Designing a nanobody against a cupin barrel protein

The target was a cupin 2 conserved barrel domain-containing protein, possibly just one domain of it: MMKVEPKQFGKLNGSLYSFEEVGDTLPMHDHSEGGVHVTFILSGSFRIHGGGWEMVSKAGAFIDWEPGQFHEFIALEPNSRCLNVLKNVLPIVEPFPPGA

The starting binder was a nanobody of 125 residues: DVQLVESGGGLVNPGGSLRLSCAASGRTSGINAVGWFRQAPGKEREFVVAIFRNGDIIDAVSLEGRFTISRDNAKNTVYLQINSLRPEDTAVYYCASSSRTTVRALLRPDGYDYWGQGTLVTVSS

Predicted complex (target, then binder):
Amino acid sequence: MMKVEPKQFGKLNGSLYSFEEVGDTLPMHDHSEGGVHVTFILSGSFRIHGGGWEMVSKAGAFIDWEPGQFHEFIALEPNSRCLNVLKNVLPIVEPFPPGA
Amino acid sequence: DVQLVESGGGLVNPGGSLRLSCAASGRTSGINAVGWFRQAPGKEREFVVAIFRNGDIIDAVSLEGRFTISRDNAKNTVYLQINSLRPEDTAVYYCASSSRTTVRALLRPDGYDYWGQGTLVTVSS
């Protein structure tokens, strides 16, 4: 079973993903809204693919994503964990007139 | 400035194997990834495989594991082992280096900063 736990590091938002069994999957997705993120591999290992490409990544690695890059994670070891951290650190700011 | 020099190309029989080398020199400390691309006659450059600084490897799935990248950090050299060669593997093979960090950039030729001159692999039919 794959579990997700929200995390916050100051102004940075993230998610901790825990994969209990081999083959547990974070299905293919993109993050077109706020999808600029880094994935840190905390324990175990994963097969990661996005159609046409694949990689294997182990604890200690990180993967840097751009919006629109489809990817899927498949746990290769029991109790594999990864942490996604969103790079969008600023709130939405409306334009306002120049100060005088 | 990074210079990349490929070697090891040549004529091989189908089913054979070949090892290509990519020797890097110059300001190599900024390299985050080294990738291999190939270009068959009349085709666009095609992503083959790349190795990140941390040792992670990203592969083109269509090549079915026949292409293996490795690295010798002491020699600043990256290798491409090509096994079970087929006539459709005939191409000029290029190594390239990138300071980019994102998966999307490293799958594309325009994500790479420096390129070698290429080495020709010909698989006889």

The site ran along the target's strands from Trp53 to Ser57 and from Ala61 to Trp65, with neighbouring loop residues Gly52 and Glu66 to Gln69. Residues are numbered sequentially along each chain, without an antibody numbering scheme. All structures and outcomes here were predicted by a model, and none was tested experimentally.

The binder's CDR2 loop and framework Val61 lay along the first strand, while CDR3 reached the target's Trp53 and the stretch from Asp64 to Gln69. Each variant was made from the current lead, initially the starting design, and compared with it. All replacements were in the binder.

The first variant had glutamine in place of Asp56 and serine in place of Asp59, both in CDR2, and was predicted to improve binding. Like aspartate, Gln56 touched the target's Met55 and hydrogen-bonded to Ser57, but the longer side chain also reached Ala61 and bonded to the backbone of Phe62. Ser59 kept the backbone hydrogen bond to the target's Glu54 while removing a negative charge near that acid. Either replacement could have helped, and both passed into the new lead.

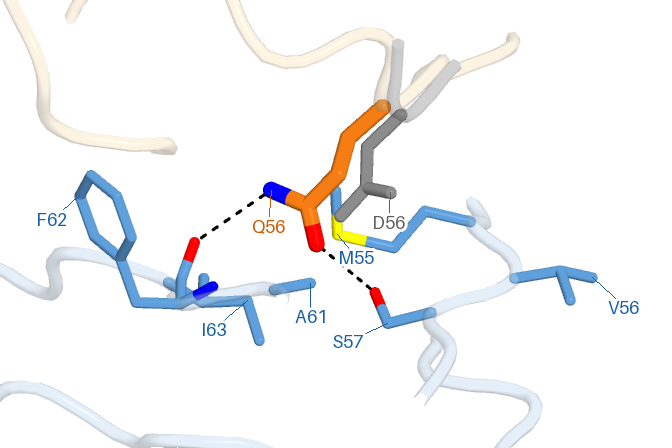
Glutamine in place of Asp56 near Met55, Ser57, Ala61 and Phe62, with the old side chain gray, the new one orange and target residues blue. The close-ups each come from a single predicted structure, whose polar contacts are dashed; the text follows the consensus of the predictions, so the two can differ.

Next came valine in place of Ile58 in CDR2, with aspartate in place of Thr102 and proline in place of Ala105 in CDR3. The predicted effect was strongly negative, and the model could not place the binder with confidence. Ile58 had rested on the target's Trp53 and Met55, Thr102 on Asp64 and Glu66, and Ala105 had only grazed Glu66. An aspartate between two acids was a plausible culprit, though the replacements could not be separated.

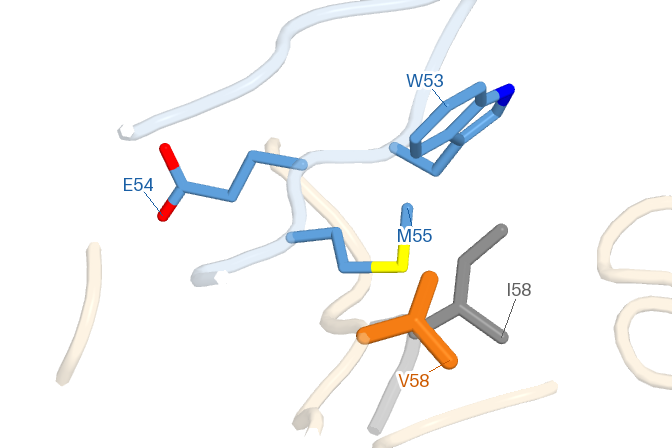
Valine in place of Ile58, beside the target's Trp53, Glu54 and Met55.

Valine in place of Ser59 left predicted binding about the same, and the lead stood. The backbone bond to the target's Glu54 persisted, and valine added some packing against that residue. A bond between main chains needs no particular side chain, which probably explained the tolerance.

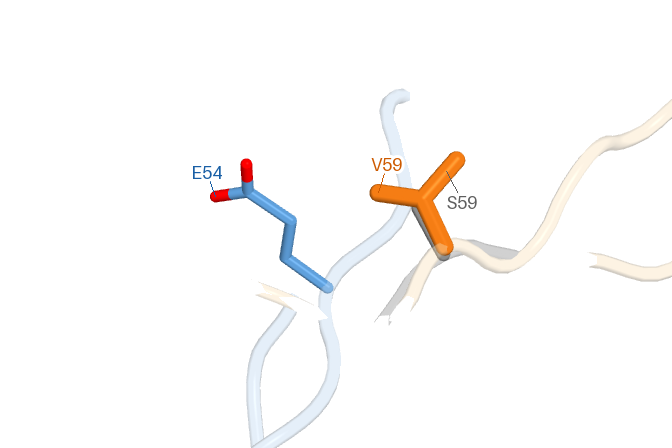
Valine in place of Ser59, beside the target's Glu54.

Glutamate in place of Gln56 was predicted to improve binding and became part of the current lead. It kept the contacts with the target's Met55, Ser57 and Ala61, but lost the hydrogen bond to the Phe62 backbone. Elsewhere, the binder's Thr102 gained contact with Trp65. A carboxylate may have accepted the Ser57 hydrogen bond better than an amide, although the contacts alone did not settle this.

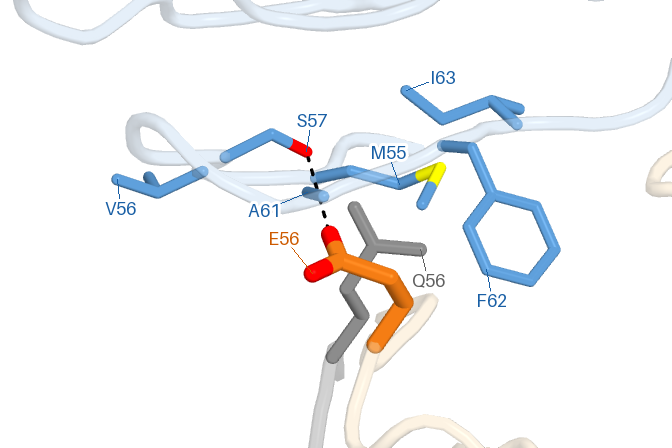
Glutamate in place of Gln56, near the target's Met55, Ser57, Ala61 and Phe62.

Aspartate in place of Glu56, threonine in place of Ile57 and serine in place of Thr102 were together predicted to impair binding severely. The shorter Asp56 still bonded to the target's Ser57 but no longer packed against Met55 or Ala61, and position 57 stayed peripheral. Ser102 held Glu66 but let go of Asp64 and Trp65. The binder's Asn54 also lost its hold on Phe62, and Arg100 its salt bridge to Glu66. Trimming side chains in both loops seemed to have loosened the fit.

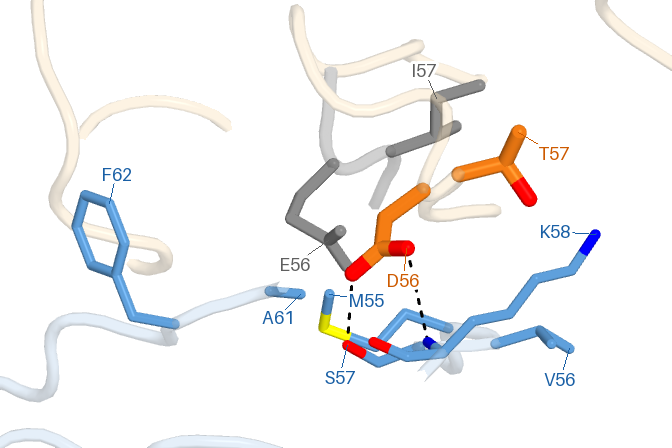
Aspartate in place of Glu56 and threonine in place of Ile57, near the target's Met55 to Lys58, Ala61 and Phe62.

With proline in place of Leu107 in CDR3, the predicted effect was strongly negative. Proline still touched the target's Trp53, and the binder's Val103 gained contact with Met55 and Ile63. In CDR2, however, Asn54 left Phe62 and Glu56 left Ala61. Proline restricts the backbone, so it may have reshaped CDR3 and shifted the whole binder.

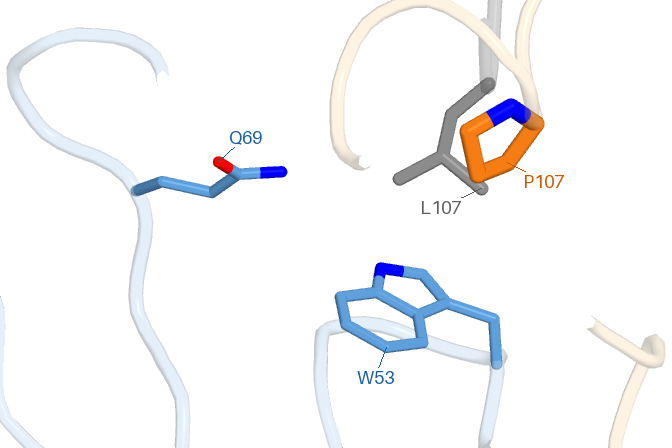
Proline in place of Leu107, near the target's Trp53 and Gln69.

Threonine in place of Ser59 made no appreciable difference to predicted binding and was not kept. The backbone bond to the target's Glu54 survived, again suggesting that the main chain did the work here.

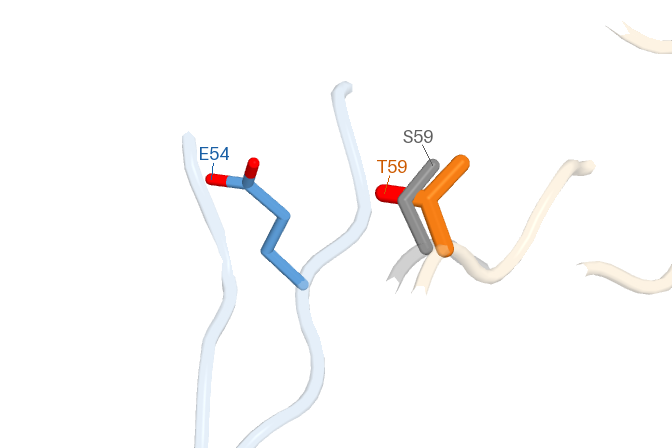
Threonine in place of Ser59, next to the target's Glu54.

The variant with leucine in place of Ile58 and alanine in place of Thr101 was predicted to impair binding. Leucine covered the target's Trp53 and Met55 as isoleucine had. Alanine, lacking a hydroxyl, gave up threonine's hydrogen bond to Asp64 and hardly reached that residue. The binder's Val103 also lost its backbone bond to Asp64, and Thr102 its contact with Trp65. These losses pointed toward position 101, without clearing the leucine.

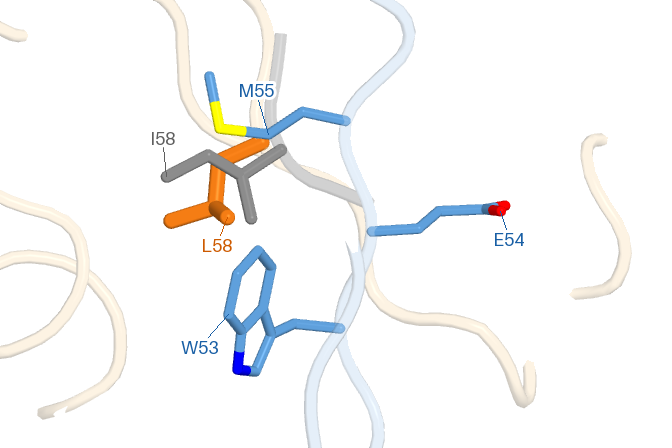
Leucine in place of Ile58, beside the target's Trp53, Glu54 and Met55.

Isoleucine in place of Thr102 had a large negative predicted effect on its own. It still lay against the target's Asp64 and Glu66, but the hydrogen bond to Glu66 and the contact with Trp65 disappeared. So did the binder's Arg100 salt bridge to Glu66 and Asn54 bond to Phe62. Both side chains branch at the same carbon, so the likely cost lay in putting bulkier hydrocarbon where a hydroxyl had met a carboxylate.

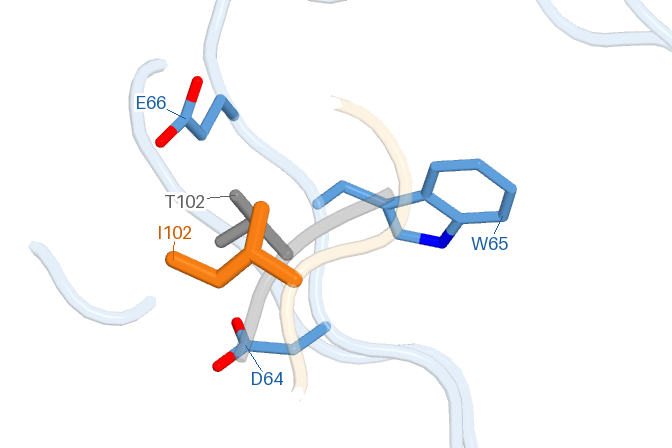
Isoleucine in place of Thr102, among the target's Asp64, Trp65 and Glu66.

Predicted binding was essentially unchanged by methionine in place of Ile58, so the lead kept isoleucine. Methionine lay against the same target residues, Trp53 and Met55. This nonpolar patch apparently accepted a flexible hydrophobic chain as readily as a branched one.

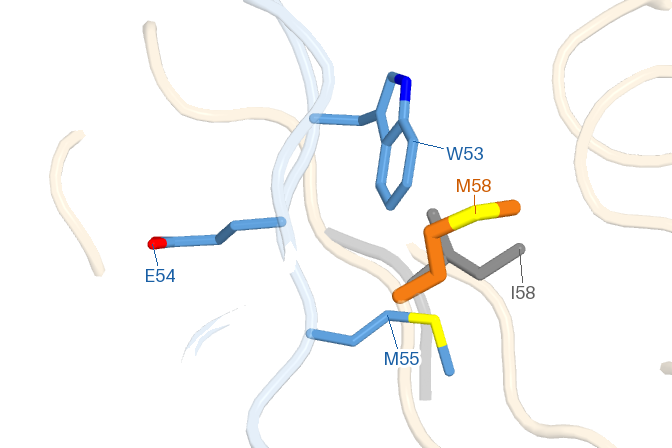
Methionine in place of Ile58, beside the target's Trp53, Glu54 and Met55.

Alanine in place of Thr101, this time with serine in place of Arg104, was predicted to impair binding. Arginine had leaned on the target's Glu66 and Gln69, and serine formed hydrogen bonds with both. Ala101 again lost the bond to Asp64, and the binder's Thr102 again left Trp65. The repetition implicated the missing hydroxyl, though removing a positive charge near Glu66 may also have mattered.

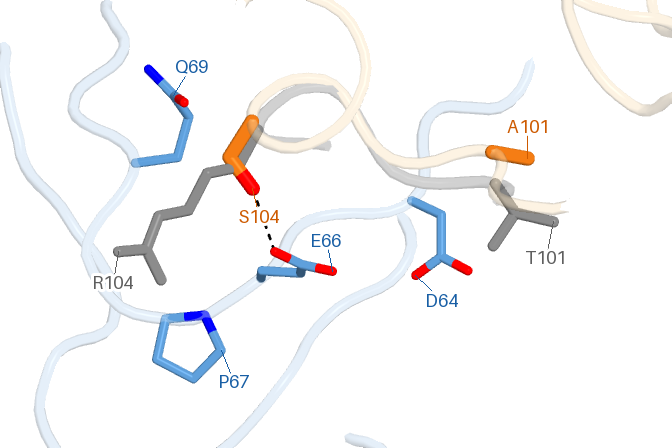
Serine in place of Arg104 and alanine in place of Thr101, near the target's Asp64, Glu66, Pro67 and Gln69.

Another variant combined leucine in place of Phe52 in CDR2 with arginine in place of Ser99 and alanine in place of Leu106 in CDR3. Its predicted effect was positive, and it became the current lead. Phe52 had just brushed the target's Met55, and none of the new residues touched the target consistently. The binder's Thr102 even lost contact with Trp65, and Val103 with Gln69. The contacts did not explain the gain, which might have come from loop shape or added positive charge.

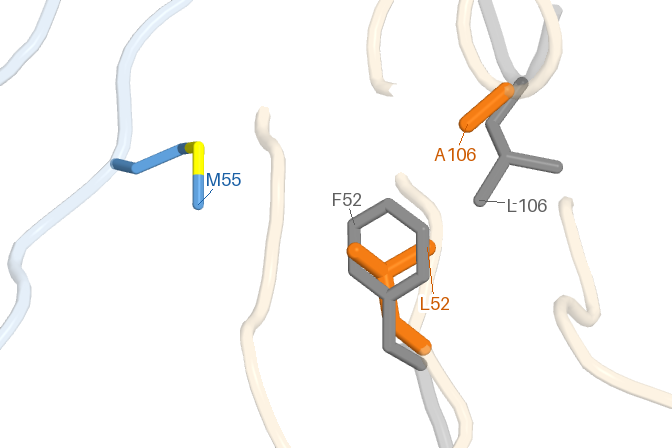
Leucine in place of Phe52 and alanine in place of Leu106, with the target's Met55.

Arginine in place of Asn54, histidine in place of Ile58 and phenylalanine in place of Leu107 were predicted to impair binding greatly, leaving no reliable binding arrangement. Asn54 had bonded to the target's Phe62 backbone, while Ile58 and Leu107 had both rested on Trp53. Crowding that tryptophan with new rings was one possible cause, and losing the asparagine another.

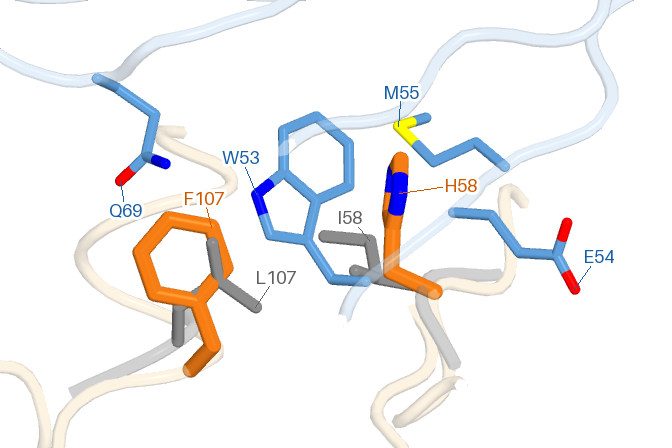
Histidine in place of Ile58 and phenylalanine in place of Leu107, laid onto the earlier design's pose near the target's Trp53, Glu54, Met55 and Gln69.

For leucine in place of Asn54 in CDR2, the predicted effect was negative. Leucine still touched the target's Phe62 but could not hydrogen-bond to its backbone. Since the two side chains are similar in size, the comparison suggested that asparagine's polar amide was what counted.

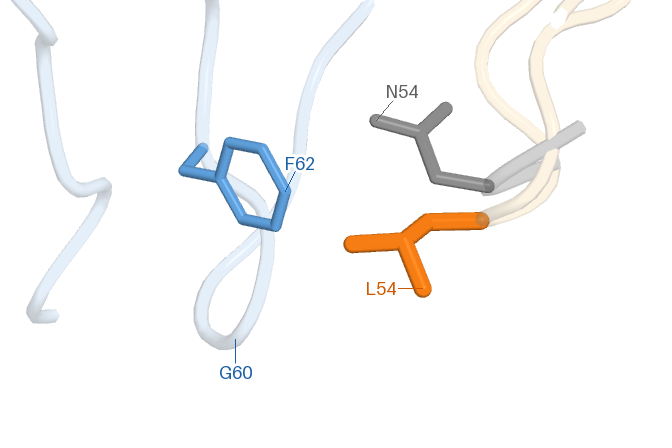
Leucine in place of Asn54, near the target's Gly60 and Phe62.

Valine in place of Glu56, glycine in place of Ser59 and isoleucine in place of Leu107 were jointly predicted to impair binding. Short, nonpolar Val56 touched the target's Met55 but lost Ala61 and the hydrogen bond to Ser57. Gly59 kept the backbone bond to Glu54, and Ile107 stayed on Trp53. The visible losses were at position 56, though glycine's flexibility or isoleucine's shape could have contributed.

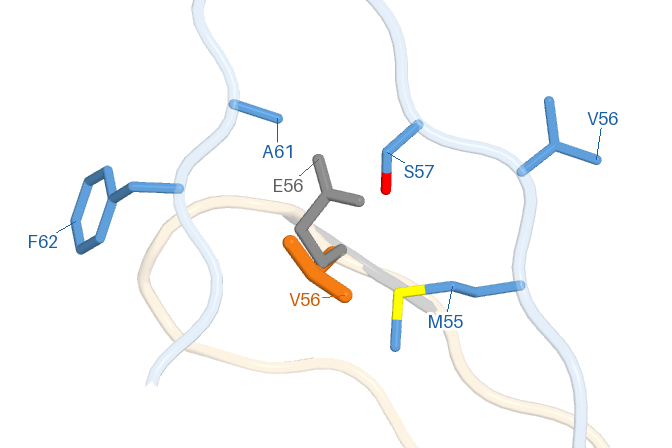
Valine in place of Glu56, near the target's Met55, Ser57, Ala61 and Phe62.

With lysine in place of Ser59, isoleucine in place of Thr102 and tyrosine in place of Leu107, the predicted effect was strongly negative. Lysine formed a salt bridge with the target's Glu54, and tyrosine stayed on Trp53 while hydrogen-bonding to Gln69. The binder's Arg104 also gained a salt bridge to Glu66. Yet Ile102 lost Glu66, Asn54 left Phe62, and Glu56 left Ala61. The new bonds did not rescue a variant whose Ile102 had already proved costly alone.

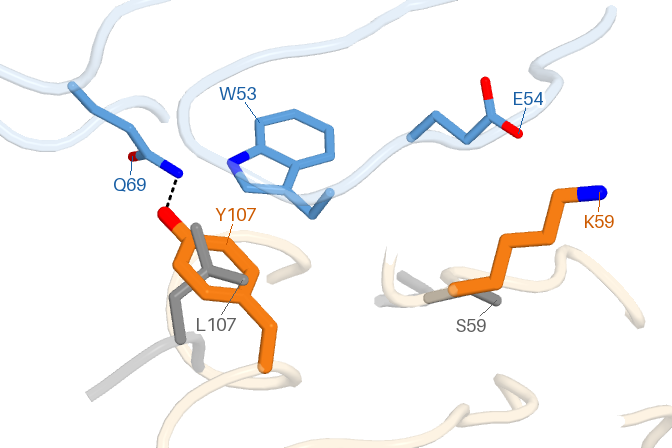
Lysine in place of Ser59 and tyrosine in place of Leu107, near the target's Trp53, Glu54 and Gln69.

Proline in place of Val103 in CDR3 had a roughly neutral predicted effect and was not adopted. Lacking a backbone NH, proline lost valine's main-chain bond to the target's Asp64. It stayed against Trp65 and traded Trp53 for Ile63, so the new packing may have offset the loss.

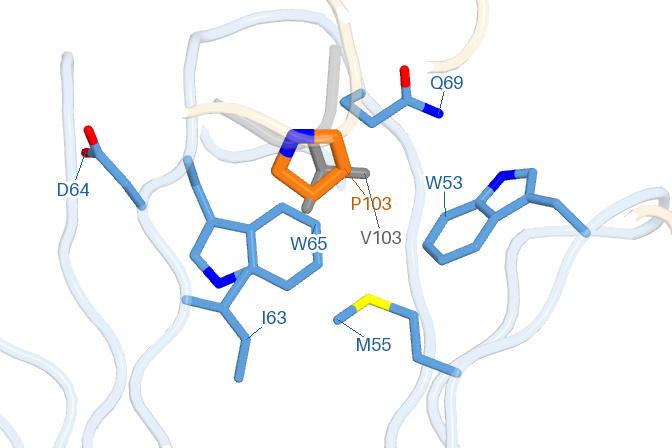
Proline in place of Val103, among the target's Trp53, Met55, Ile63, Asp64, Trp65 and Gln69.

The best design overall differed from the start by Leu52, Glu56, Ser59, Arg99 and Ala106. It was predicted to bind far better, with a confidently modelled interface, and its sequence was: DVQLVESGGGLVNPGGSLRLSCAASGRTSGINAVGWFRQAPGKEREFVVAILRNGEIISAVSLEGRFTISRDNAKNTVYLQINSLRPEDTAVYYCASSRRTTVRAALRPDGYDYWGQGTLVTVSS

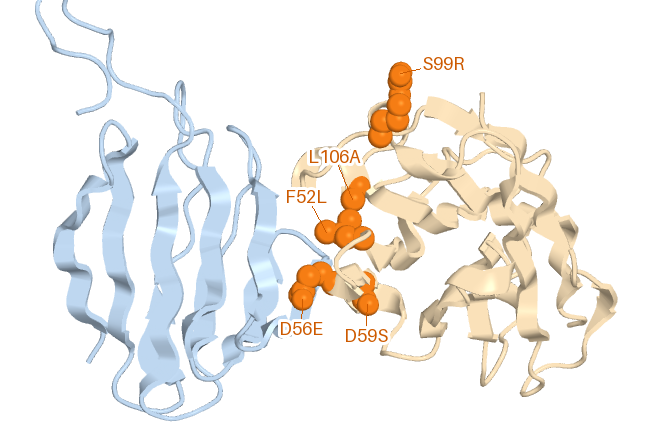
The final complex, with the target pale blue, the binder pale orange and side chains that differ from the start as orange spheres.

The predictions favored hydrophobic side chains over the target's Trp53, Met55 and Trp65: isoleucine or methionine at binder position 58, valine or proline at 103, and leucine at 107. They favored backbone pairing of binder positions 59 and 61 with the target's Glu54 and Gly52, where serine, threonine or valine served equally at 59. Around that core they preferred polar binder residues: Asn54 for the Phe62 backbone, the long Glu56 for Ser57 and Ala61, and Thr101 and Thr102 for Asp64 and Glu66, with Arg104 alongside Glu66 and Gln69.

The clearest things to avoid in these predictions were isoleucine at 102, proline at 107 and leucine at 54. Shortening position 56, removing the hydroxyl at 101 and putting aromatic rings at 58 or 107 also looked unfavorable, though each was seen only in combination with other replacements.